The starting design was a 68-residue helical minibinder, modelled against an Imm5 domain-containing immunity protein from Clostridium.

Target sequence: MNITNKKKIWKAFGESKLVDNVKVEVSVGLQRRVELALLCAYKVLDIWTNNVKNDDRPERLLEKAKEYIDGKCDIRCIDEILGDFYTDLEDMMTEETELINYVGSVILRISALVSYDEALIKGAHEEALEEDLDDDLDSYEWDASYYTPLAYAGGAKWQEKSSSEKRREFWMWYIKEAVPQAYLAYQE

Starting binder sequence: NKSEYIRLKVIYFFLKPLMTEEEKKKFNEILEKAAKKGLSEEEVLKIRREFIEFLIEFYKNDKERRKQ

Here is the predicted structure of the unmutated complex.
């Protein structure tokens, strides 16, 4: 996935709604960006549900993130689930749990997205976002779509165990199906 | 209030590999402020402003480092 194309998708989804320059409120832009992240997370959620028994915090967080952007609850419904999840995920980080940790990282990134939207990106990257045509990693690489192809392909691009075919399949689905679906889910 | 600390930890996790030791120290100072109990909404917003200011400086420095 080209970084410039990711930036164009984020910009096309709509502006952030900032109050007092630091408080993010729900906007069509946030709704679309969260919806895209949810679609990505659901693409790989079975890695968690098939391998981590008796811990449904990912499923619940995704459900509550959707409810939040639909105006059905406030941010506390997500914050209550988030609780100790970060610490628990850190404690699970081993070679045997690599893919599970990628999924957990998607969940954690969504929890940040709902509260910060692109404010972290636009406020910090304004100059770079307007003129940067860099194909290398930047802040857009650290969103939910960074970890999802890692989980889907079975590892990072440089790892022999990972599938370049699955990685390509993920990005084709992302562009052809996920992005249009997320955009059309919310209208101004 | 615990939520802001957790969200900042999430961002720290993503950015840590790109940070210098000085930048890590600065970010951890912000995390320590967010970890305090009983923060008012005004205090949380002040911490978020500090974080945004840090992030702007970090991305400028990261951009300069990548020119090399």
């Amino acid at each position: 996935m080209n970084i410039t194309n990711k930036k164009k998708i984020w910009k096309a989804f709509g502006e952030s709604k900032l109050v007092d320059n630091v408080k993010v409120e729900v906007s069509v832009g946030l709704q679309r960006r969260v919806e895209l992240a949810l679609l990505c997370a659901y693409k790989v959620l079975d890695i968690w549900t098939n391998n981590v028994k008796n811990d449904d915090r990912p499923e619940r967080l995704l459900e509550k993130a959707k409810e939040y952007i639909d105006g059905k609850c406030d941010i506390r419904c997500i914050d209550e689930i988030l609780g100790d999840f970060y610490t628990d995920l850190e404690d699970m980080m081993t070679e045997e749990t690599e893919l599970i940790n990628y999924v957990g990282s998607v969940i954690l990134r969504i929890s940040a997205l709902v509260s910060y939207d692109e404010a972290l990106i636009k406020g910090a990257h304004e100059e770079a976002l307007e003129e940067d045509l860099d194909d290398d990693l930047d802040s857009y690489e650290w969103d939910a779509s960074y970890y999802t192809p890692l989980a889907y392909a079975g590892g990072a691009k440089w790892q022999e165990k990972s599938s370049s075919e699955k990685r390509r399949e993920f990005w084709m689905w992302y562009i052809k199906e996920a992005v249009p679906q997320a955009y059309l889910a919310y209208q101004e | 209030n615990k939520s802001e600390y957790i969200r900042l930890k999430v961002i720290y996790f993503f950015l840590k590999p790109l940070m210098t030791e000085e930048e890590k120290k600065k970010f951890n100072e912000i995390l320590e402020k967010a970890a305090k109990k009983g923060l008012s909404e005004e205090e949380v917003l002040k911490i978020r402003r500090e974080f945004i200011e840090f992030l702007i400086e970090f991305y400028k420095n990261d951009k300069e480092r990548r020119k090399q």

The binder rested on the target through its first and third helices. On the first, Arg7 formed a salt bridge with the target's Asp79, while Ile6, Val10, Ile11 and Phe14 lay against a surface that included the target's Tyr86, Leu108, Leu120 and Tyr147. On the third, Arg48 hydrogen-bonded to the backbone of the target's Val22, and Leu55 and Tyr59 sat near the target's Ala124.

All structures and binding outcomes here came from computational prediction, and none was measured in an experiment. Each candidate carried one substitution and was compared with the template, the best design up to that point.

## Position 11: I11M

I11M, in the first helix, was predicted to bind better than the starting design. Isoleucine had rested on the target's Leu120, whereas methionine lay against its Tyr116, and the binder's Phe14 gained contact with the target's Leu108. A flexible, unbranched side chain may have settled more easily against the aromatic ring. This candidate became the template.

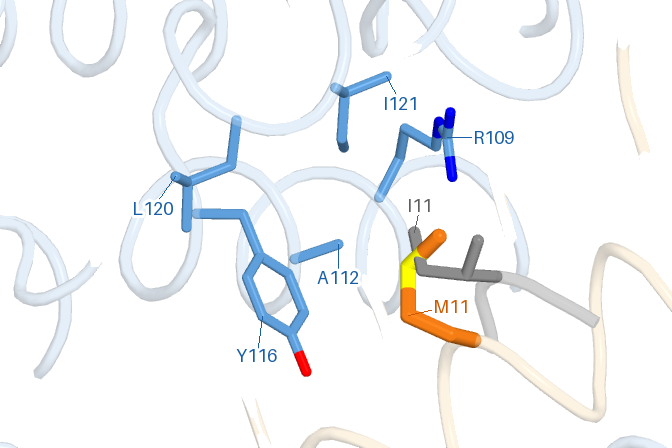
I11M near the target's Tyr116 and Leu120, with the old side chain in gray, the new one in orange and target residues in blue. Here and below, any dashes link polar atoms that lie close in one sampled model; the discussion ignores those that don't recur across predictions.

## Position 62: D62R

D62R, in the third helix, left predicted binding about the same. Aspartate had no consistent partner, and arginine only grazed the target's Glu141, apparently too little for the opposite charges to matter. The binder's Arg7 picked up a hydrogen bond to the target's Ser115, but the template was retained.

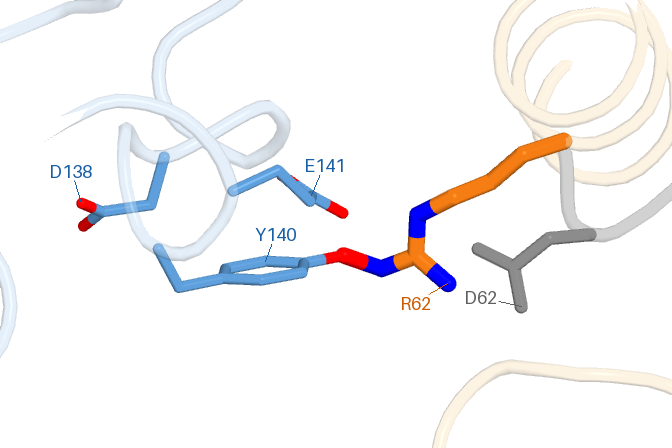
D62R with the target's Asp138, Tyr140 and Glu141.

## Position 14: F14Q

F14Q was predicted to diminish binding. The first-helix phenylalanine had packed against the target's Ser105, Leu108, Arg109 and Tyr147. Glutamine hydrogen-bonded to Arg109 and reached the target's Trp142 but gave up the other partners, and the binder's Met11 and Arg48 also lost some packing. A polar bond seemed a poor exchange for the ring's broad surface.

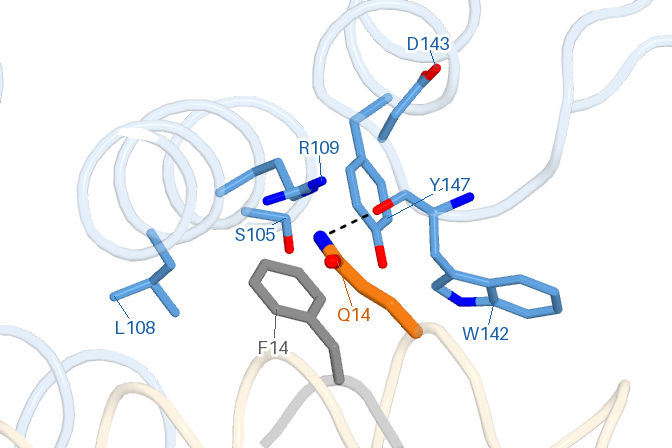
F14Q among the target's Ser105, Leu108, Arg109, Trp142 and Tyr147.

## Position 4: E4D

E4D scored far below the template, and the model could not place the candidate with confidence. Aspartate keeps glutamate's charge but is one carbon shorter and less suited to a helix. In this template, Glu4 of the first helix only brushed the target's Tyr116, so the contacts did not explain so large a drop.

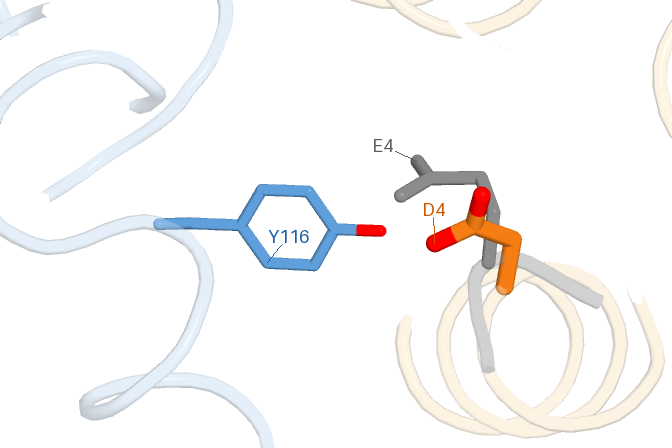
E4D beside the target's Tyr116.

## Position 41: E41K

Reversing a third-helix charge with E41K was computed to be unfavorable. Neither residue held a consistent contact in this comparison. In the starting design, however, Glu41 had formed a salt bridge with the target's Lys23, so repulsion between the two lysines was a possible cause.

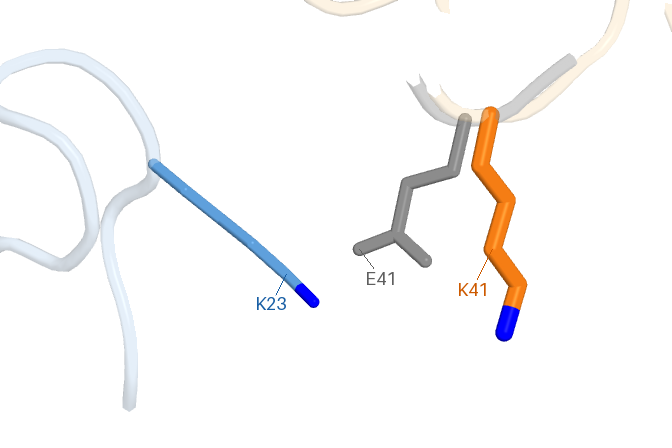
E41K near the target's Lys23.

## Position 48: R48Y

R48Y was predicted to bind far worse. From the third helix, arginine had hydrogen-bonded to the backbone of the target's Val22 while packing against that residue and Tyr116. The tyrosine candidate had no reliable docked position. A rigid ring probably could not reproduce arginine's combination of a long, flexible stem and a hydrogen-donating tip.

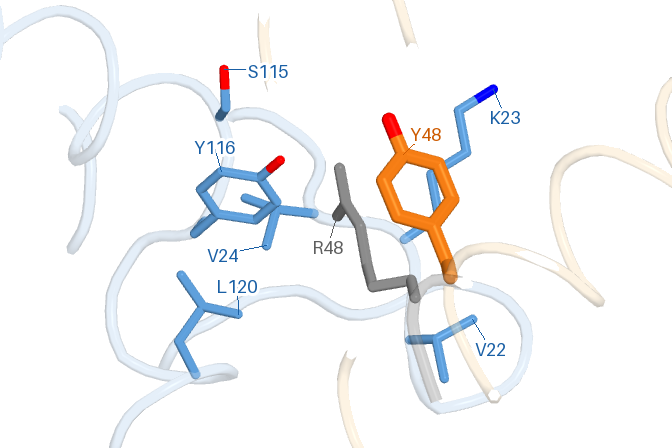
R48Y with the target's Val22, Ser115 and Tyr116.

## Position 60: K60Y

K60Y, in the third helix, was computed to be strongly unfavorable. Lysine had skimmed the target's Ala128, and tyrosine merely skimmed Glu127, while the binder's Lys63 lost its packing on the target's Leu129. Giving up a positive charge near an acidic stretch may have contributed, though these small contact changes left the size of the loss unexplained.

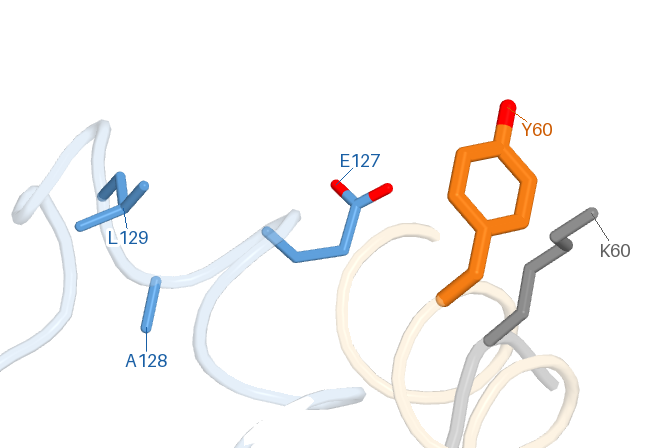
K60Y beside the target's Glu127, Ala128 and Leu129.

## Position 13: F13M

The F13M candidate scored below the template. Phenylalanine, in the first helix, had leaned on the target's Met93, and methionine touched both Met93 and Leu108. Reaching an extra partner therefore brought no advantage, perhaps because a flat, rigid ring fitted this hydrophobic patch better than a flexible chain.

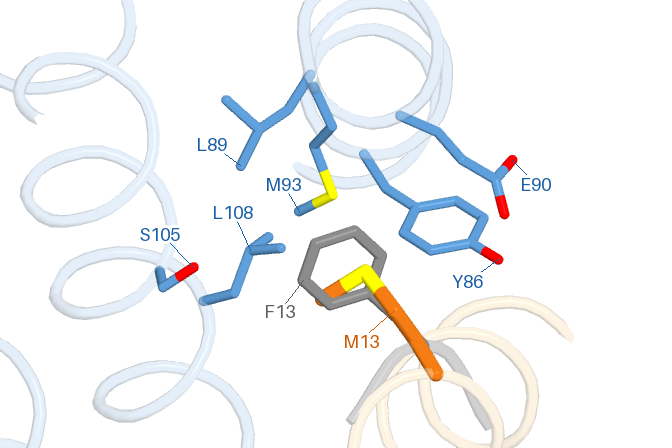
F13M near the target's Tyr86, Met93 and Leu108.

## Position 7: R7K

R7K was predicted to boost binding greatly. Lysine kept this first-helix position's salt bridge to the target's Asp79 and its packing on Ser115, while trading contact with Ile75 for Tyr116. The binder's Ile6 also gained packing on the target's Tyr86, and its Leu55 on the target's Tyr116. The smaller charged tip may have let both helices seat more snugly. This candidate, carrying I11M and R7K, became the template.

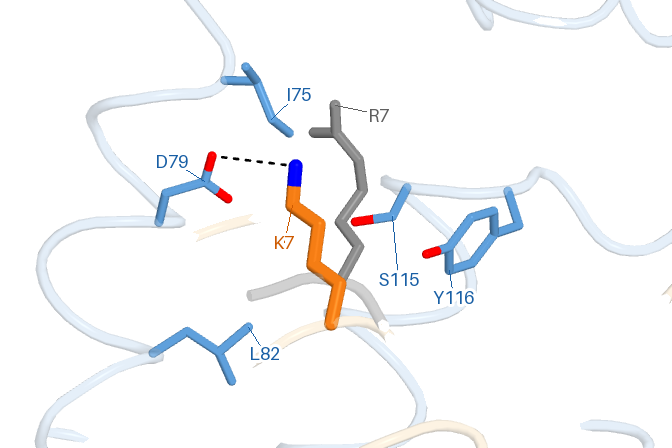
R7K among the target's Ile75, Asp79, Ser115 and Tyr116.

## Position 53: E53F

With E53F, the binder was predicted to bind much worse. The third-helix glutamate had scarcely reached the target's Asn21. Phenylalanine packed against it, but the binder's neighboring Ile52 lost contact with the target's Leu18. The ring apparently gained little from a polar partner and may have disturbed better hydrophobic packing next door.

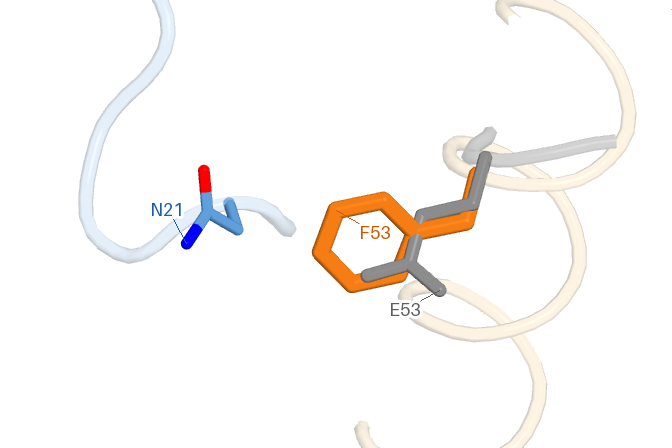
E53F beside the target's Asn21.

## Position 9: K9A

K9A scored well below the template and yielded no dependable model of the complex. In the first helix, lysine had lain against the target's Tyr86. Its long hydrocarbon stem can cover an aromatic ring, and alanine's lone methyl group was probably too short to do the same.

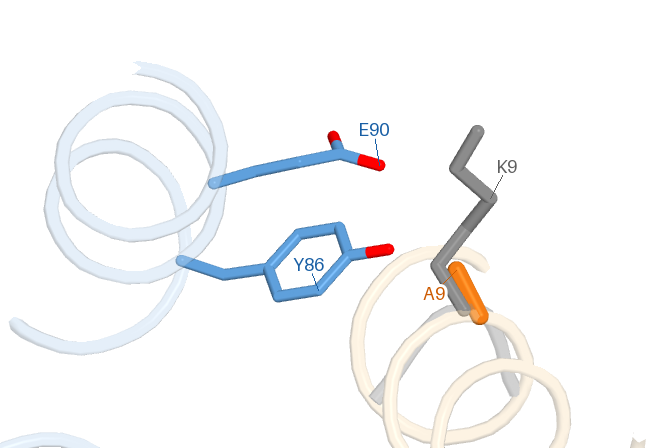
K9A with the target's Tyr86 and Glu90.

## Position 13: F13I

F13I was predicted to diminish binding sharply. In the current template, phenylalanine touched the target's Met93 and Leu108, whereas isoleucine reached only Tyr86. The binder's Phe14 also lost contact with the target's Ser105. Together with the methionine result, this suggested that the site needed the ring's shape and reach as well as its hydrophobicity.

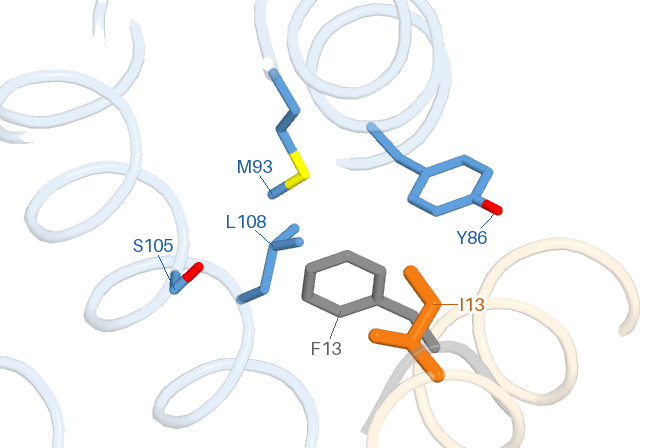
F13I among the target's Tyr86, Met93, Ser105 and Leu108.

## Position 14: F14W

F14W was computed to be highly unfavorable, and the candidate's placement on the target became uncertain. Tryptophan's double ring may have been too large for the space phenylalanine filled among the target's Ser105, Leu108, Arg109 and Tyr147. Since glutamine had also fared worse, the site appeared selective for both size and nonpolar character.

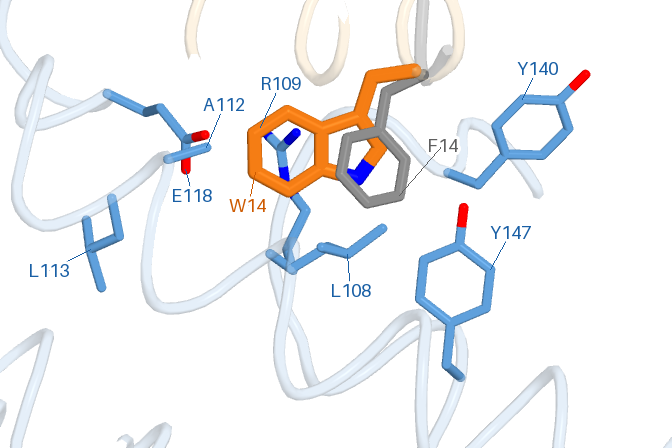
F14W, laid onto the template's pose, with the target's Leu108, Arg109 and Tyr147.

## Position 67: K67R

K67R, at the end of the third helix, was predicted to bind worse. Lysine had no stable partner, while arginine formed salt bridges with the target's Glu131 and Asp132. However, the binder's Leu55 and Tyr59 lost their packing on the target's Ile121 and Lys122, respectively. The new pairing at the tip may have drawn the helix away from more valuable contacts.

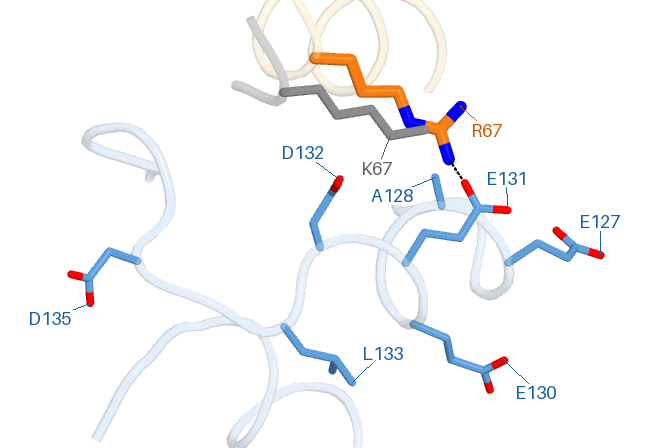
K67R near the target's Glu131 and Asp132.

## Position 10: V10W

V10W scored far below the template. Tryptophan kept this first-helix position's contacts with the target's Tyr86 and Leu108 and added Ala112. The binder's Phe13 gained the target's Tyr86, but its Ile6 lost Leu82 and Tyr86, and its Lys7 lost Tyr116. The bulky ring probably acted as a wedge, lifting the preceding turn off the target.

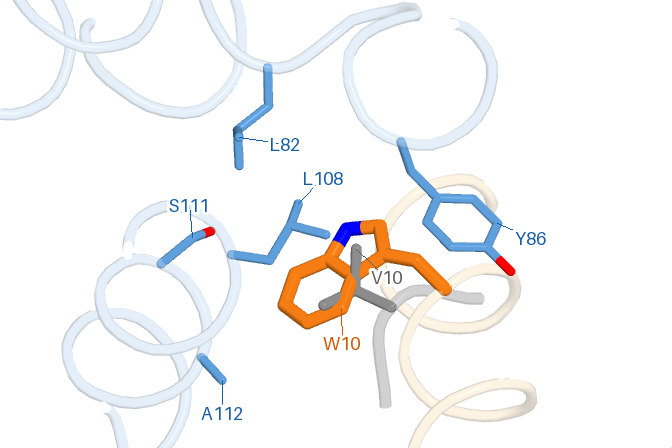
V10W among the target's Leu82, Tyr86, Leu108 and Ala112.

## Position 59: Y59E

Y59E was predicted to weaken binding severely, leaving no trustworthy binding arrangement. The third-helix tyrosine had packed against the target's Ile121 and Lys122. Glutamate could in principle pair with that lysine, but it offers much less nonpolar surface, which likely mattered more.

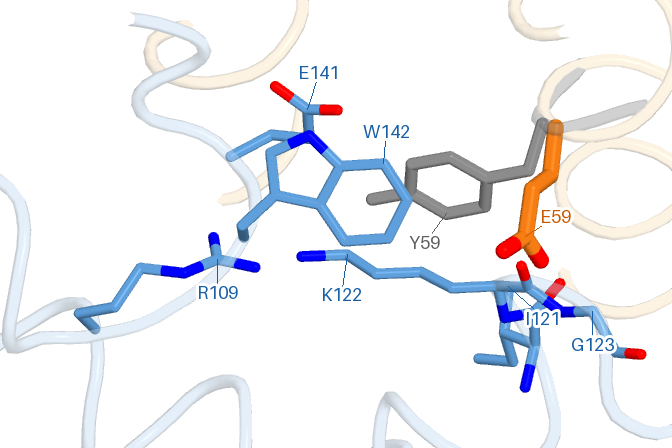
Y59E, superimposed on the template's pose, with the target's Ile121, Lys122 and Glu141.

## Position 4: E4W

E4W was computed to be very unfavorable, and the model found no convincing way to dock it. In this template, glutamate hydrogen-bonded to the target's Tyr116, a bond that tryptophan could not accept in the same way. Aspartate had also scored poorly, so both the length and the polar tip of glutamate may have mattered.

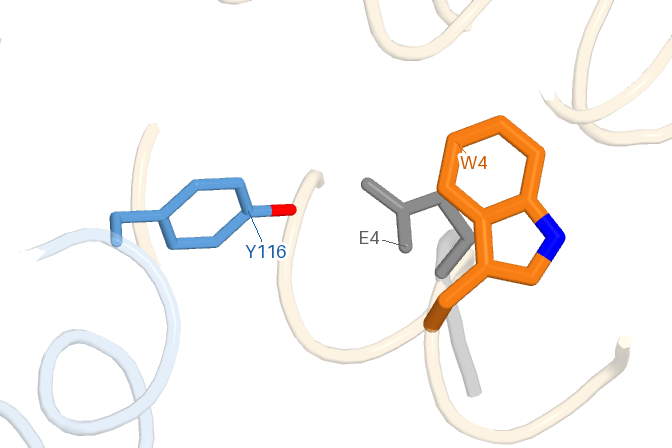
E4W next to the target's Tyr116.

## Position 15: L15R

The L15R candidate was predicted to bind far worse. Leucine, in the first helix, had hardly touched the target's Glu141. Arginine packed against it and formed a salt bridge, but the whole binder shifted. Its Lys2, Ser3 and Lys7 found new contacts, while Lys7, Val10 and Phe13 lost the target's Tyr116, Tyr86 and Met93, respectively. The added charge pair seemed to come at the cost of central packing.

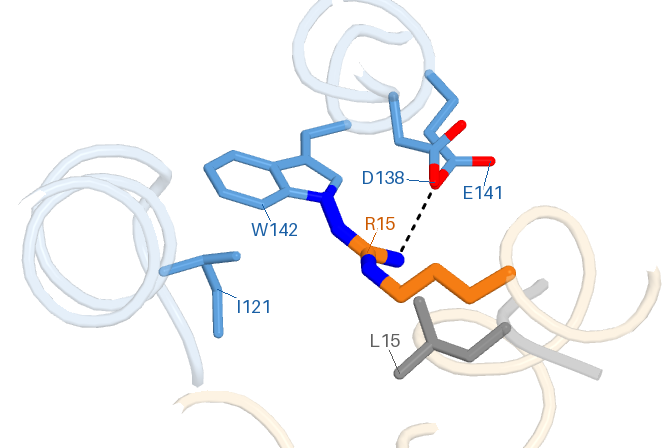
L15R with the target's Ile121, Asp138, Glu141 and Trp142.

## The resulting design

The best design overall carried I11M and R7K. It was predicted to bind far better than the starting design, and its interface was modelled with confidence.

Final binder sequence: NKSEYIKLKVMYFFLKPLMTEEEKKKFNEILEKAAKKGLSEEEVLKIRREFIEFLIEFYKNDKERRKQ

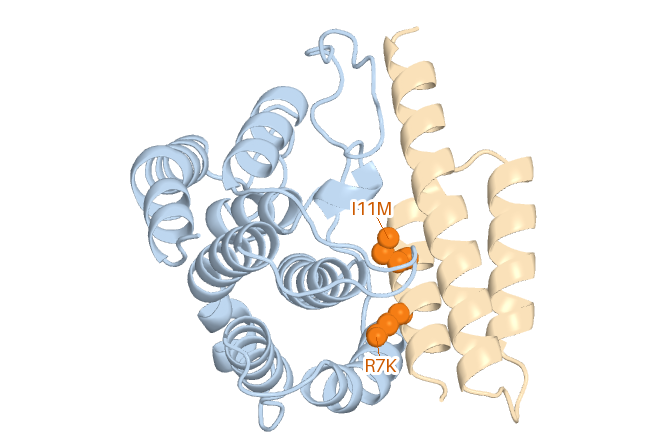
The final complex, with the target in pale blue, the binder in pale orange and the substituted side chains, Lys7 and Met11, as orange spheres.

The predictions favored a binder that surrounded the target's Tyr116, packing against it with Lys7, Met11, Arg48, Phe51, Ile52 and Leu55 and hydrogen-bonding to it through Glu4. Slim, flexible side chains did better at positions 7 and 11, with lysine also pairing with the target's Asp79. Arginine suited position 48, where it could both pack and bond to the target's backbone.

Along the rest of the first helix, the favored pattern was a long side chain at position 9 over the target's Tyr86, a compact hydrophobic one at 10, and phenylalanines at 13 and 14 against the target's Met93, Leu108 and Arg109. On the third helix, tyrosine was preferred to glutamate at 59, against the target's Ile121 and Lys122.

The predictions weighed against extra bulk at positions 10 and 14, replacing the rings at 13, 14 and 59, altering Glu4 or reversing the charge at 41. They also disfavored aromatic groups at the polar edge, at 53 and 60, and new salt bridges that cost existing packing, at 15 and 67. Overall, this target appeared to reward modest changes that improved the fit of the two helices while preserving their neighboring contacts.